Designing a minibinder for ribosomal protein bS16

The binder covers a surface of Acholeplasma laidlawii small ribosomal subunit protein bS16 that combines strands rich in basic and aromatic side chains, a loop carrying proline and arginine, and the start of a helix. The structures and binding effects described here are computed predictions, with no experimental measurements behind them.

Target sequence: MAVKLRLQRFGNHKRPFYRIVAADAKAPRDGKFLEIVGTYEPIKGAVAVDSEKVQAWMNNGAQPTDTVKSLFKKFNVLNK

Starting binder, 93 residues: MNPEEVYEAELEEMYRMGEIIRRMGIRVIVSESDDEVKIFKPGEDDPSHVLLIEVDARTGRPFYELIGADGRVFETADAKAVLREVRRVFGLQ

A model of the two together, with the target as the first chain:
């Protein structure tokens, strides 16, 4: 099982809101996930992550998608 | 649809949309591993946009989210609408 840290859309059509989730890479994008590790609000330009959860997943071999990597870098949320 | 069928439908739609956008003259990478259609401005190494696709397990219909590196999101269930948005963003007719 390949685990990704990826965006999952949450909320309605009027306001995009994303969870950052640990999920099986072959799971449907809006399907089951293993754990929520953060949020991304594009309109507010806000990213919030639980750095301990993110680090634990990455230490166990989970890979962020390039989009999630870019968010982590742009918002400087993994400088611990 | 079961989850495997949904996943395969999402992949199929990613390749379909990626090819349409590529035929506009736009550099596109369809990443199965990231589950993303990565879209690039000329000469740039990082995507300016990513297209995300979900397929509704009940109806089999796709939903599209075009996310810019600037954080703007265009979302729609209409494939033609998201393709028009790609053309608009890249200054095409």
């Amino acid at each position: 099982m390949a685990v990704k840290l990826r965006l999952q859309r949450f909320g309605n059509h009027k306001r995009p809101f994303y969870r950052i989730v640990a999920a099986d890479a072959k799971a449907p994008r809006d399907g089951k996930f293993l754990e929520i590790v953060g949020t991304y609000e594009p309109i507010k330009g806000a990213v919030a992550v639980d750095s301990e959860k993110v680090q634990a997943w990455m230490n166990n071999g989970a890979q962020p998608t390039d989009t999630v990597k870019s968010l982590f870098k742009k918002f400087n949320v993994l400088n611990k | 649809m079961n989850p495997e069928e949904v996943y395969e439908a999402e992949l199929e739609e990613m390749y379909r949309m990626g090819e349409i956008i590529r035929r506009m003259g736009i550099r596109v990478i369809v990443s199965e591993s990231d589950d993303e259609v990565k879209i690039f401005k000329p000469g740039e190494d990082d995507p300016s946009h990513v297209l995300l696709i979900e397929v509704d397990a009940r109806t089999g219909r796709p939903f599209y989210e075009l996310i810019g590196a600037d954080g703007r999101v265009f979302e729609t269930a209409d494939a033609k609408a998201v393709l028009r948005e790609v053309r608009r963003v890249f200054g095409l007719q």

The binder's first helix lies against the target loop around Pro28 and Arg29, while its strands reach the target's Arg6, Arg9, Tyr18 and the stretch from Thr65 to Thr67. Each round makes substitutions in the working design, the best binder so far, and is judged against it.

Q: How does Leu52Trp, in the binder's third strand, fare?

A: It is predicted to be very harmful. Leucine rests against the target's Arg29, and with tryptophan the binder cannot be placed reliably. The large ring may simply not fit.

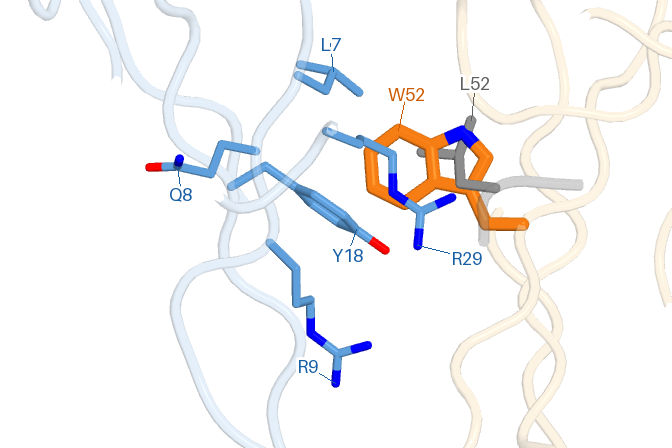
Leu52Trp near target Leu7, Tyr18 and Arg29, with the old side chain gray, the new one orange and target residues blue. These views use one predicted model apiece and draw its polar contacts as dashes; only those that persist from model to model count as bonds in the text.

Q: What does Glu10Trp do in the first helix?

A: It scores far below the working design. Glutamate touches target Pro28 and hydrogen-bonds to the backbone of target Arg29. Tryptophan leaves the binding arrangement uncertain, perhaps because that polar link helps position the helix.

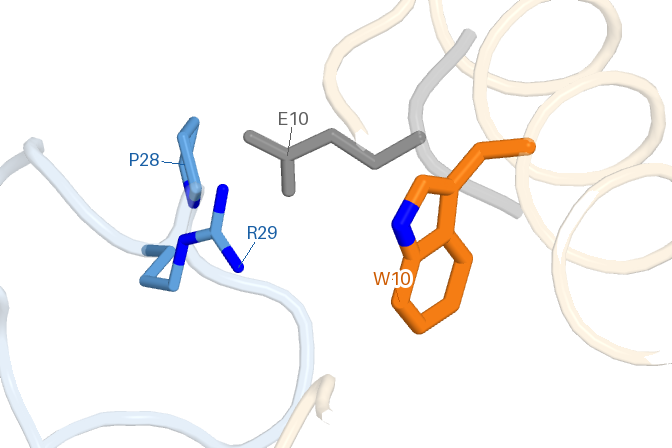
Glu10Trp beside target Pro28 and Arg29.

Q: What follows from Glu65Gln, in the fourth strand?

A: The modelled interaction gets slightly stronger, and Gln65 is kept. Like glutamate, it lies against target Arg9 and Tyr18 and hydrogen-bonds to the tyrosine, so the charge appears dispensable. Binder Glu75 also settles against target Arg9, which may contribute.

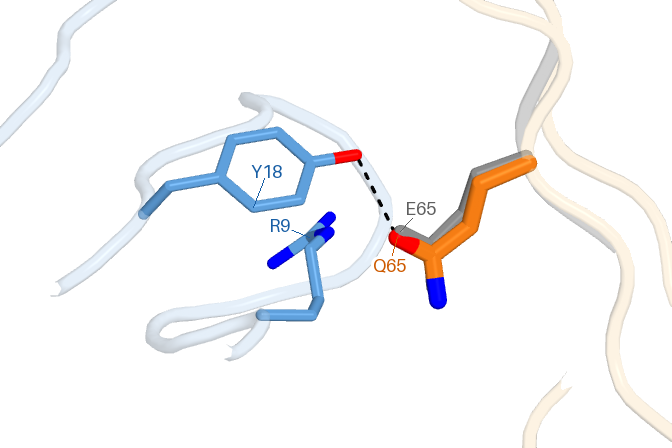
Glu65Gln with target Arg9 and Tyr18.

Q: Does Pro3Leu, early in the first helix, matter?

A: The variant is predicted to bind far worse. Either side chain touches target Pro28. Elsewhere, binder Ala69 loses a backbone hydrogen bond to target Lys74, but the local contacts do not explain so large a drop.

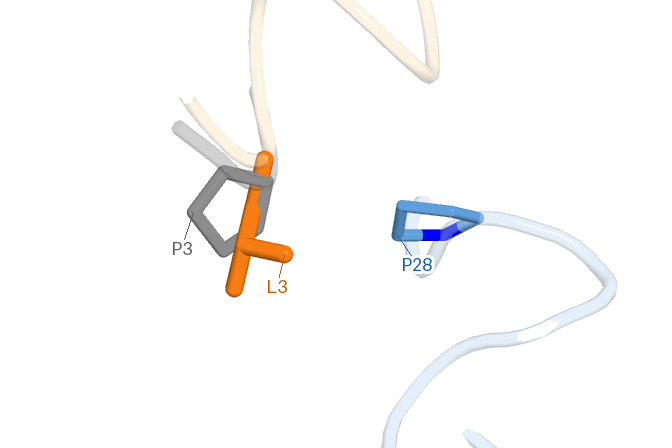
Pro3Leu next to target Pro28.

Q: What about Glu10Tyr + Leu52Glu, in the first helix and third strand?

A: The pair is predicted to be strongly deleterious. Both original residues contact the target's Arg29, and without them no dependable complex emerges. Neither substitution can be blamed alone.

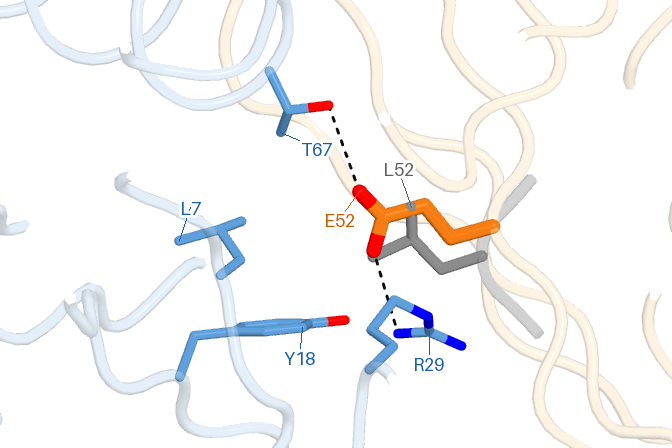
Leu52Glu among target Leu7, Tyr18, Arg29 and Thr67.

Q: How does the fourth strand respond to Gln65Thr?

A: The modelled interaction gets weaker. Threonine still touches target Tyr18 but gives up the hydrogen bond to it and the contact with target Arg9, probably because it is too short.

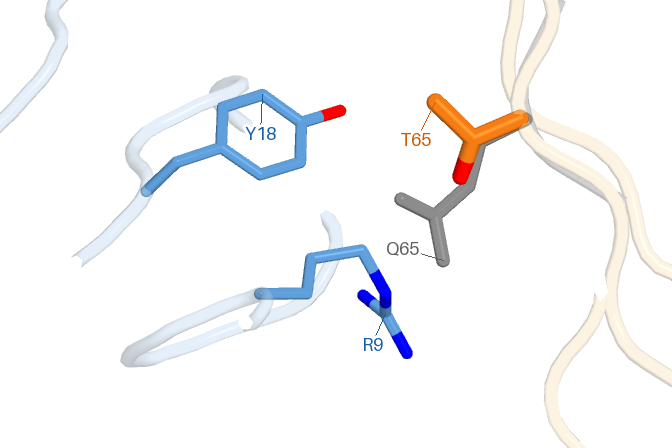
Gln65Thr beside target Arg9 and Tyr18.

Q: What comes of Asp35Gln + Glu54Asp, in the second and third strands?

A: The pair is predicted to be helpful, and both join the working design. Position 35 trades salt bridges with target Arg6 and Arg29 for a hydrogen bond to Arg6, while still resting on Arg29. The shorter acid at binder position 54 now forms a salt bridge with that same Arg29. This round cannot divide the credit.

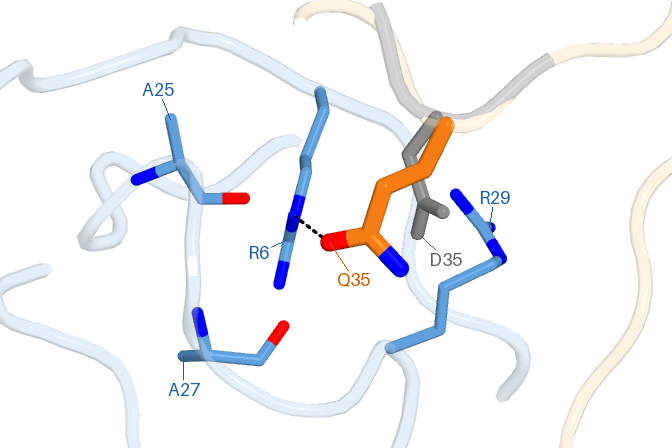
Asp35Gln with target Arg6, Ala25, Ala27 and Arg29.

Q: Does Asp34Leu, in the loop before the second strand, change anything?

A: It is predicted to be neutral, and Asp34 stays. Leucine swaps a salt bridge to target Lys4 for packing against target Lys4, Gln63 and Thr65. Removing an acid near target Asp66 may offset the lost attraction.

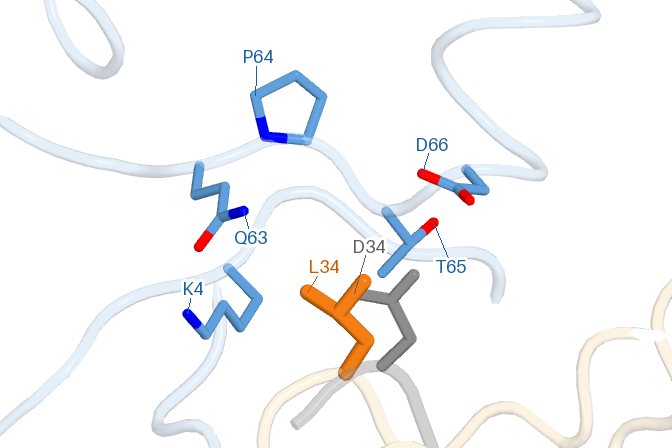
Asp34Leu near target Lys4, Gln63, Thr65 and Asp66.

Q: Where does Gln65Tyr, in the fourth strand, rank?

A: It scores far below the working design. The ring lies against target Arg9 and Tyr18 but lacks glutamine's hydrogen bond. Binder Gln35 also loses its hold on target Arg6 and Arg29, suggesting that the bulk disturbs the wider interface.

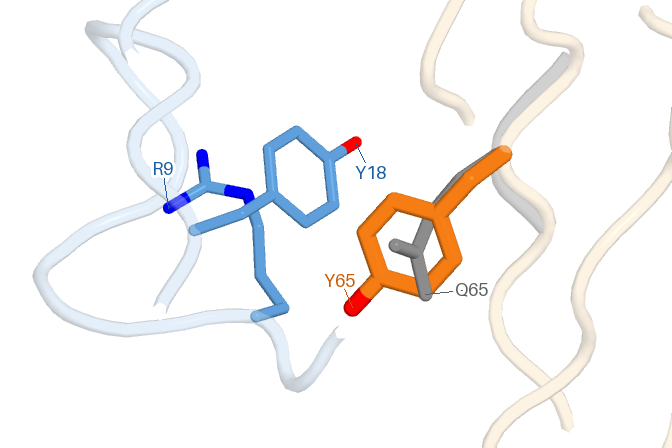
Gln65Tyr with target Arg9 and Tyr18.

Q: What happens when Asp34Lys reverses a charge in the loop?

A: The reversal is predicted to be harmless, with no gain to carry forward. Lysine pairs with target Asp66, where aspartate pairs with target Lys4. With both charges nearby, the target seems to accommodate either.

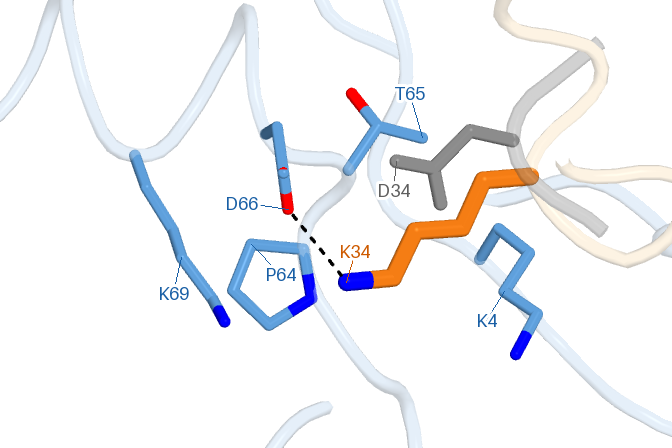
Asp34Lys among target Lys4, Thr65, Asp66 and Lys69.

Q: And Ser33Tyr, in the same loop?

A: This variant is predicted to bind worse. Serine only grazes target Lys4 and Ala25, whereas tyrosine presses against both and target Ala2. However, binder Asp34 loses its hydrogen bond to the backbone of target Asp66, so the new packing may come at its neighbors' expense.

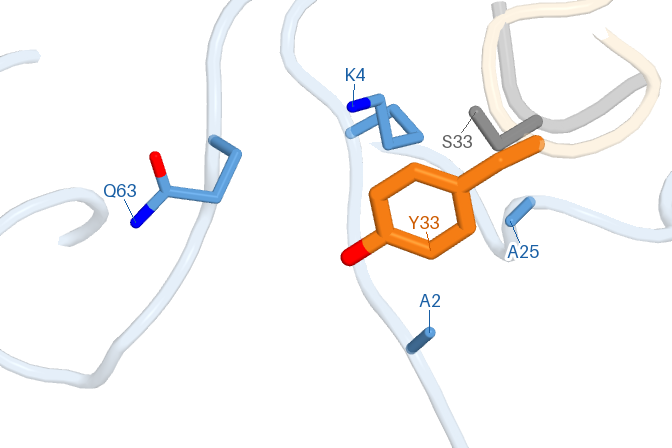
Ser33Tyr near target Ala2, Lys4 and Ala25.

Q: What if Gln35Asp restores the second strand's original residue?

A: The reversion is predicted to be deleterious. Salt bridges to target Arg6 and Arg29 return, but binder Asp54 loses its own to Arg29. The acids may compete for that arginine. With Asp54 present, then, glutamine makes a contribution of its own.

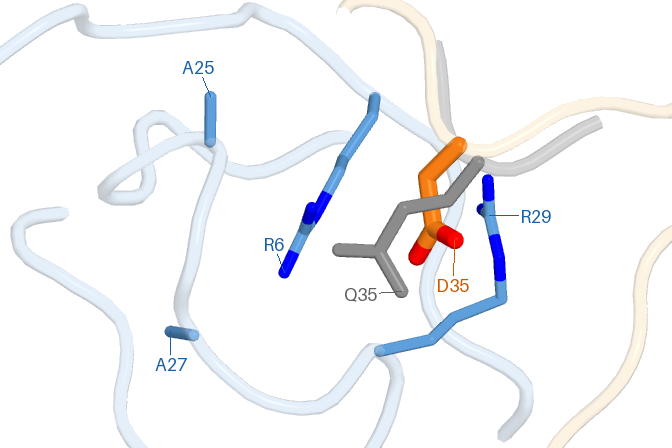
Gln35Asp beside target Arg6 and Arg29.

Q: What is the effect of Val50Phe, in the third strand?

A: The design is predicted to bind better, and Phe50 is retained. Valine hardly reaches target Thr67, while phenylalanine spreads across target Asp66, Thr67 and Ser70. Binder Leu52 also gains contact with target Leu7, and binder Ile67 with target Thr67. The ring plausibly fills spare room against the target helix.

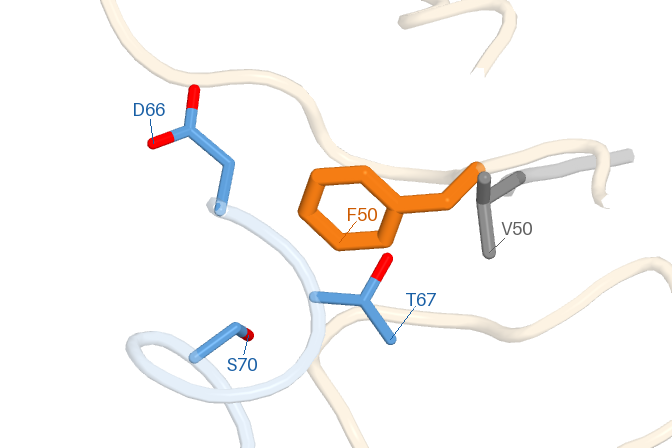
Val50Phe with target Asp66, Thr67 and Ser70.

Q: How does Ser33Asp + Gln35Phe, spanning the loop and second strand, compare?

A: It scores level with the working design and is set aside. Position 33 remains at the fringe. Phenylalanine drops the hydrogen bond to target Arg6 but still leans on target Arg29, suggesting that this bond is not essential.

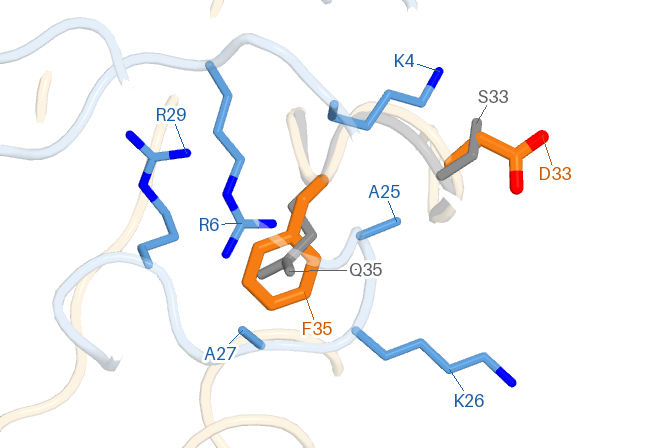
Ser33Asp + Gln35Phe near target Lys4, Arg6, Ala25 and Arg29.

Q: What does Ile67Phe + Glu75Phe do in the fourth and fifth strands?

A: The modelled interaction gets weaker. Binder Phe67 adds target Leu7 and Tyr40 to isoleucine's contacts, but binder Phe75 forfeits a salt bridge to target Arg9 and a hydrogen bond to target Tyr18. The added packing apparently fails to compensate, although this round cannot separate the effects.

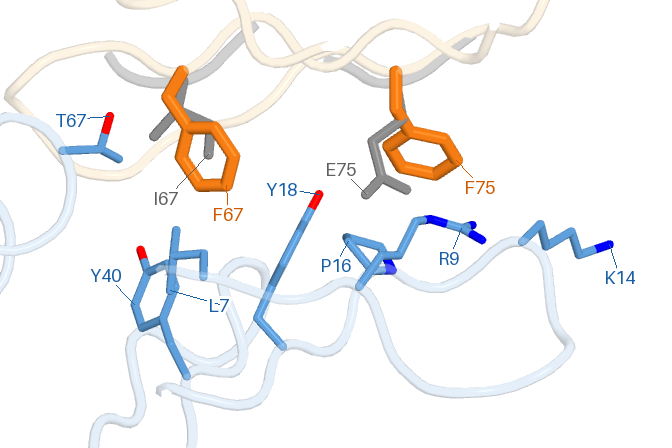
Ile67Phe + Glu75Phe among target Leu7, Arg9, Pro16, Tyr18 and Tyr40.

Q: How does Ala69Gln, in the loop after the fourth strand, fare?

A: It is predicted to be neutral, so alanine remains. Both side chains merely brush target Ser70 and Lys74, and the extra length finds no new partner.

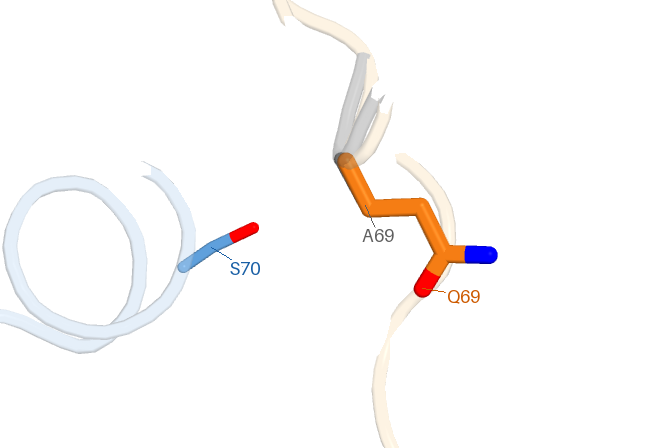
Ala69Gln beside target Ser70.

Q: What results from Gln65Tyr + Glu75Phe, in the fourth and fifth strands?

A: The combination is predicted to be very harmful. Tyrosine hydrogen-bonds to target Arg9, but glutamine's bond, by now to target Arg29, disappears, as does the salt bridge from binder Glu75. Binder Glu10 also stops packing against target Pro28 and Arg29, hinting at a broader shift.

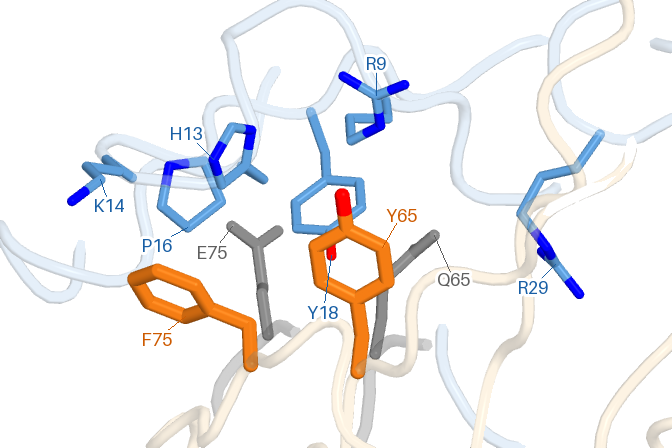
Gln65Tyr + Glu75Phe with target Arg9, His13, Pro16, Tyr18 and Arg29.

Q: What does Pro3Leu do in the first helix of the present working design?

A: Here it is predicted to be harmless, though it is not adopted. Both residues again touch target Pro28. The contrast with the earlier round suggests a dependence on the rest of the binder that these contacts do not reveal.

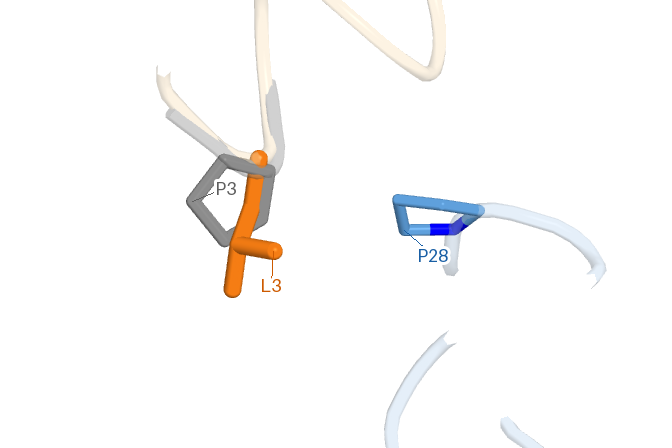
Pro3Leu beside target Pro28.

Q: How does Glu75Phe, in the fifth strand, perform alone?

A: It scores below the working design. The ring meets target His13, Lys14 and Pro16 but cannot reproduce glutamate's bonds to target Arg9 and Tyr18. That loss probably contributes to both earlier results involving Phe75.

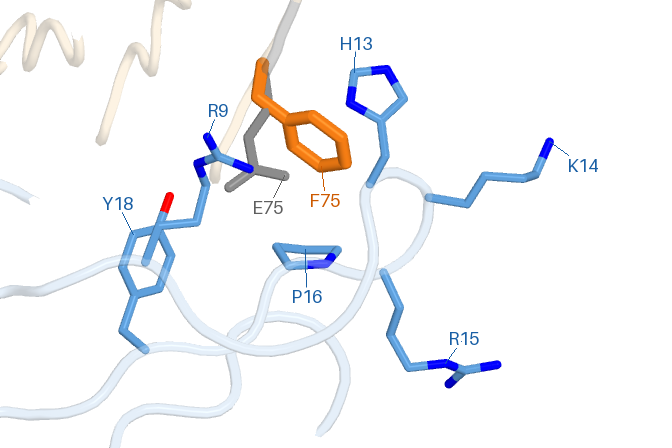
Glu75Phe among target Arg9, His13, Lys14, Pro16 and Tyr18.

The best design overall carries Asp35Gln + Val50Phe + Glu54Asp + Glu65Gln and is predicted to bind far better than the starting binder, with a confidently modelled interface.

Final sequence: MNPEEVYEAELEEMYRMGEIIRRMGIRVIVSESDQEVKIFKPGEDDPSHFLLIDVDARTGRPFYQLIGADGRVFETADAKAVLREVRRVFGLQ

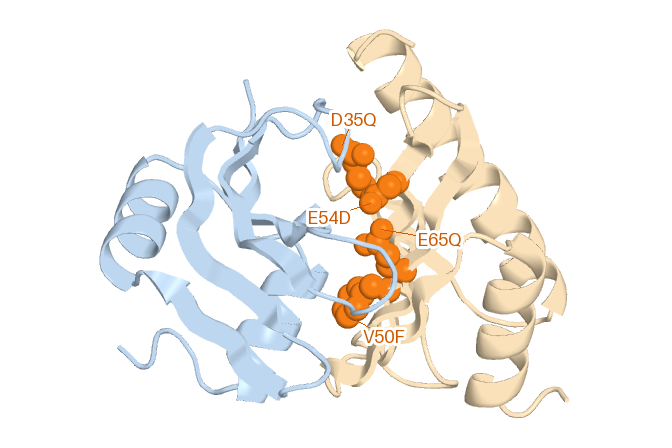
The final complex, with the target pale blue, the binder pale orange and side chains that differ from the start as orange spheres.

Around the target's Arg9, Tyr18 and Arg29, the predictions favor well-placed polar side chains. Binder position 75 does best with glutamate, facing target Arg9. Position 65 prefers glutamine, which offers reach and hydrogen bonding without a ring's bulk. Aspartate at 54 pairs with target Arg29 and is best accompanied by an uncharged residue at 35, so more negative charge is not automatically useful on this basic surface.

For packing, the predictions favor phenylalanine at binder position 50, against the target helix, and leucine at 52, against target Leu7 and Arg29. They also favor keeping the binder's Glu10, and more tentatively Pro3, along the target's Pro28 loop. Positions 34 and 69 tolerate the alternatives tried. The changes to avoid, by these predictions, are the aromatic replacements at 10, 33, 52, 65 and 75, threonine at 65, and aspartate at both 35 and 54.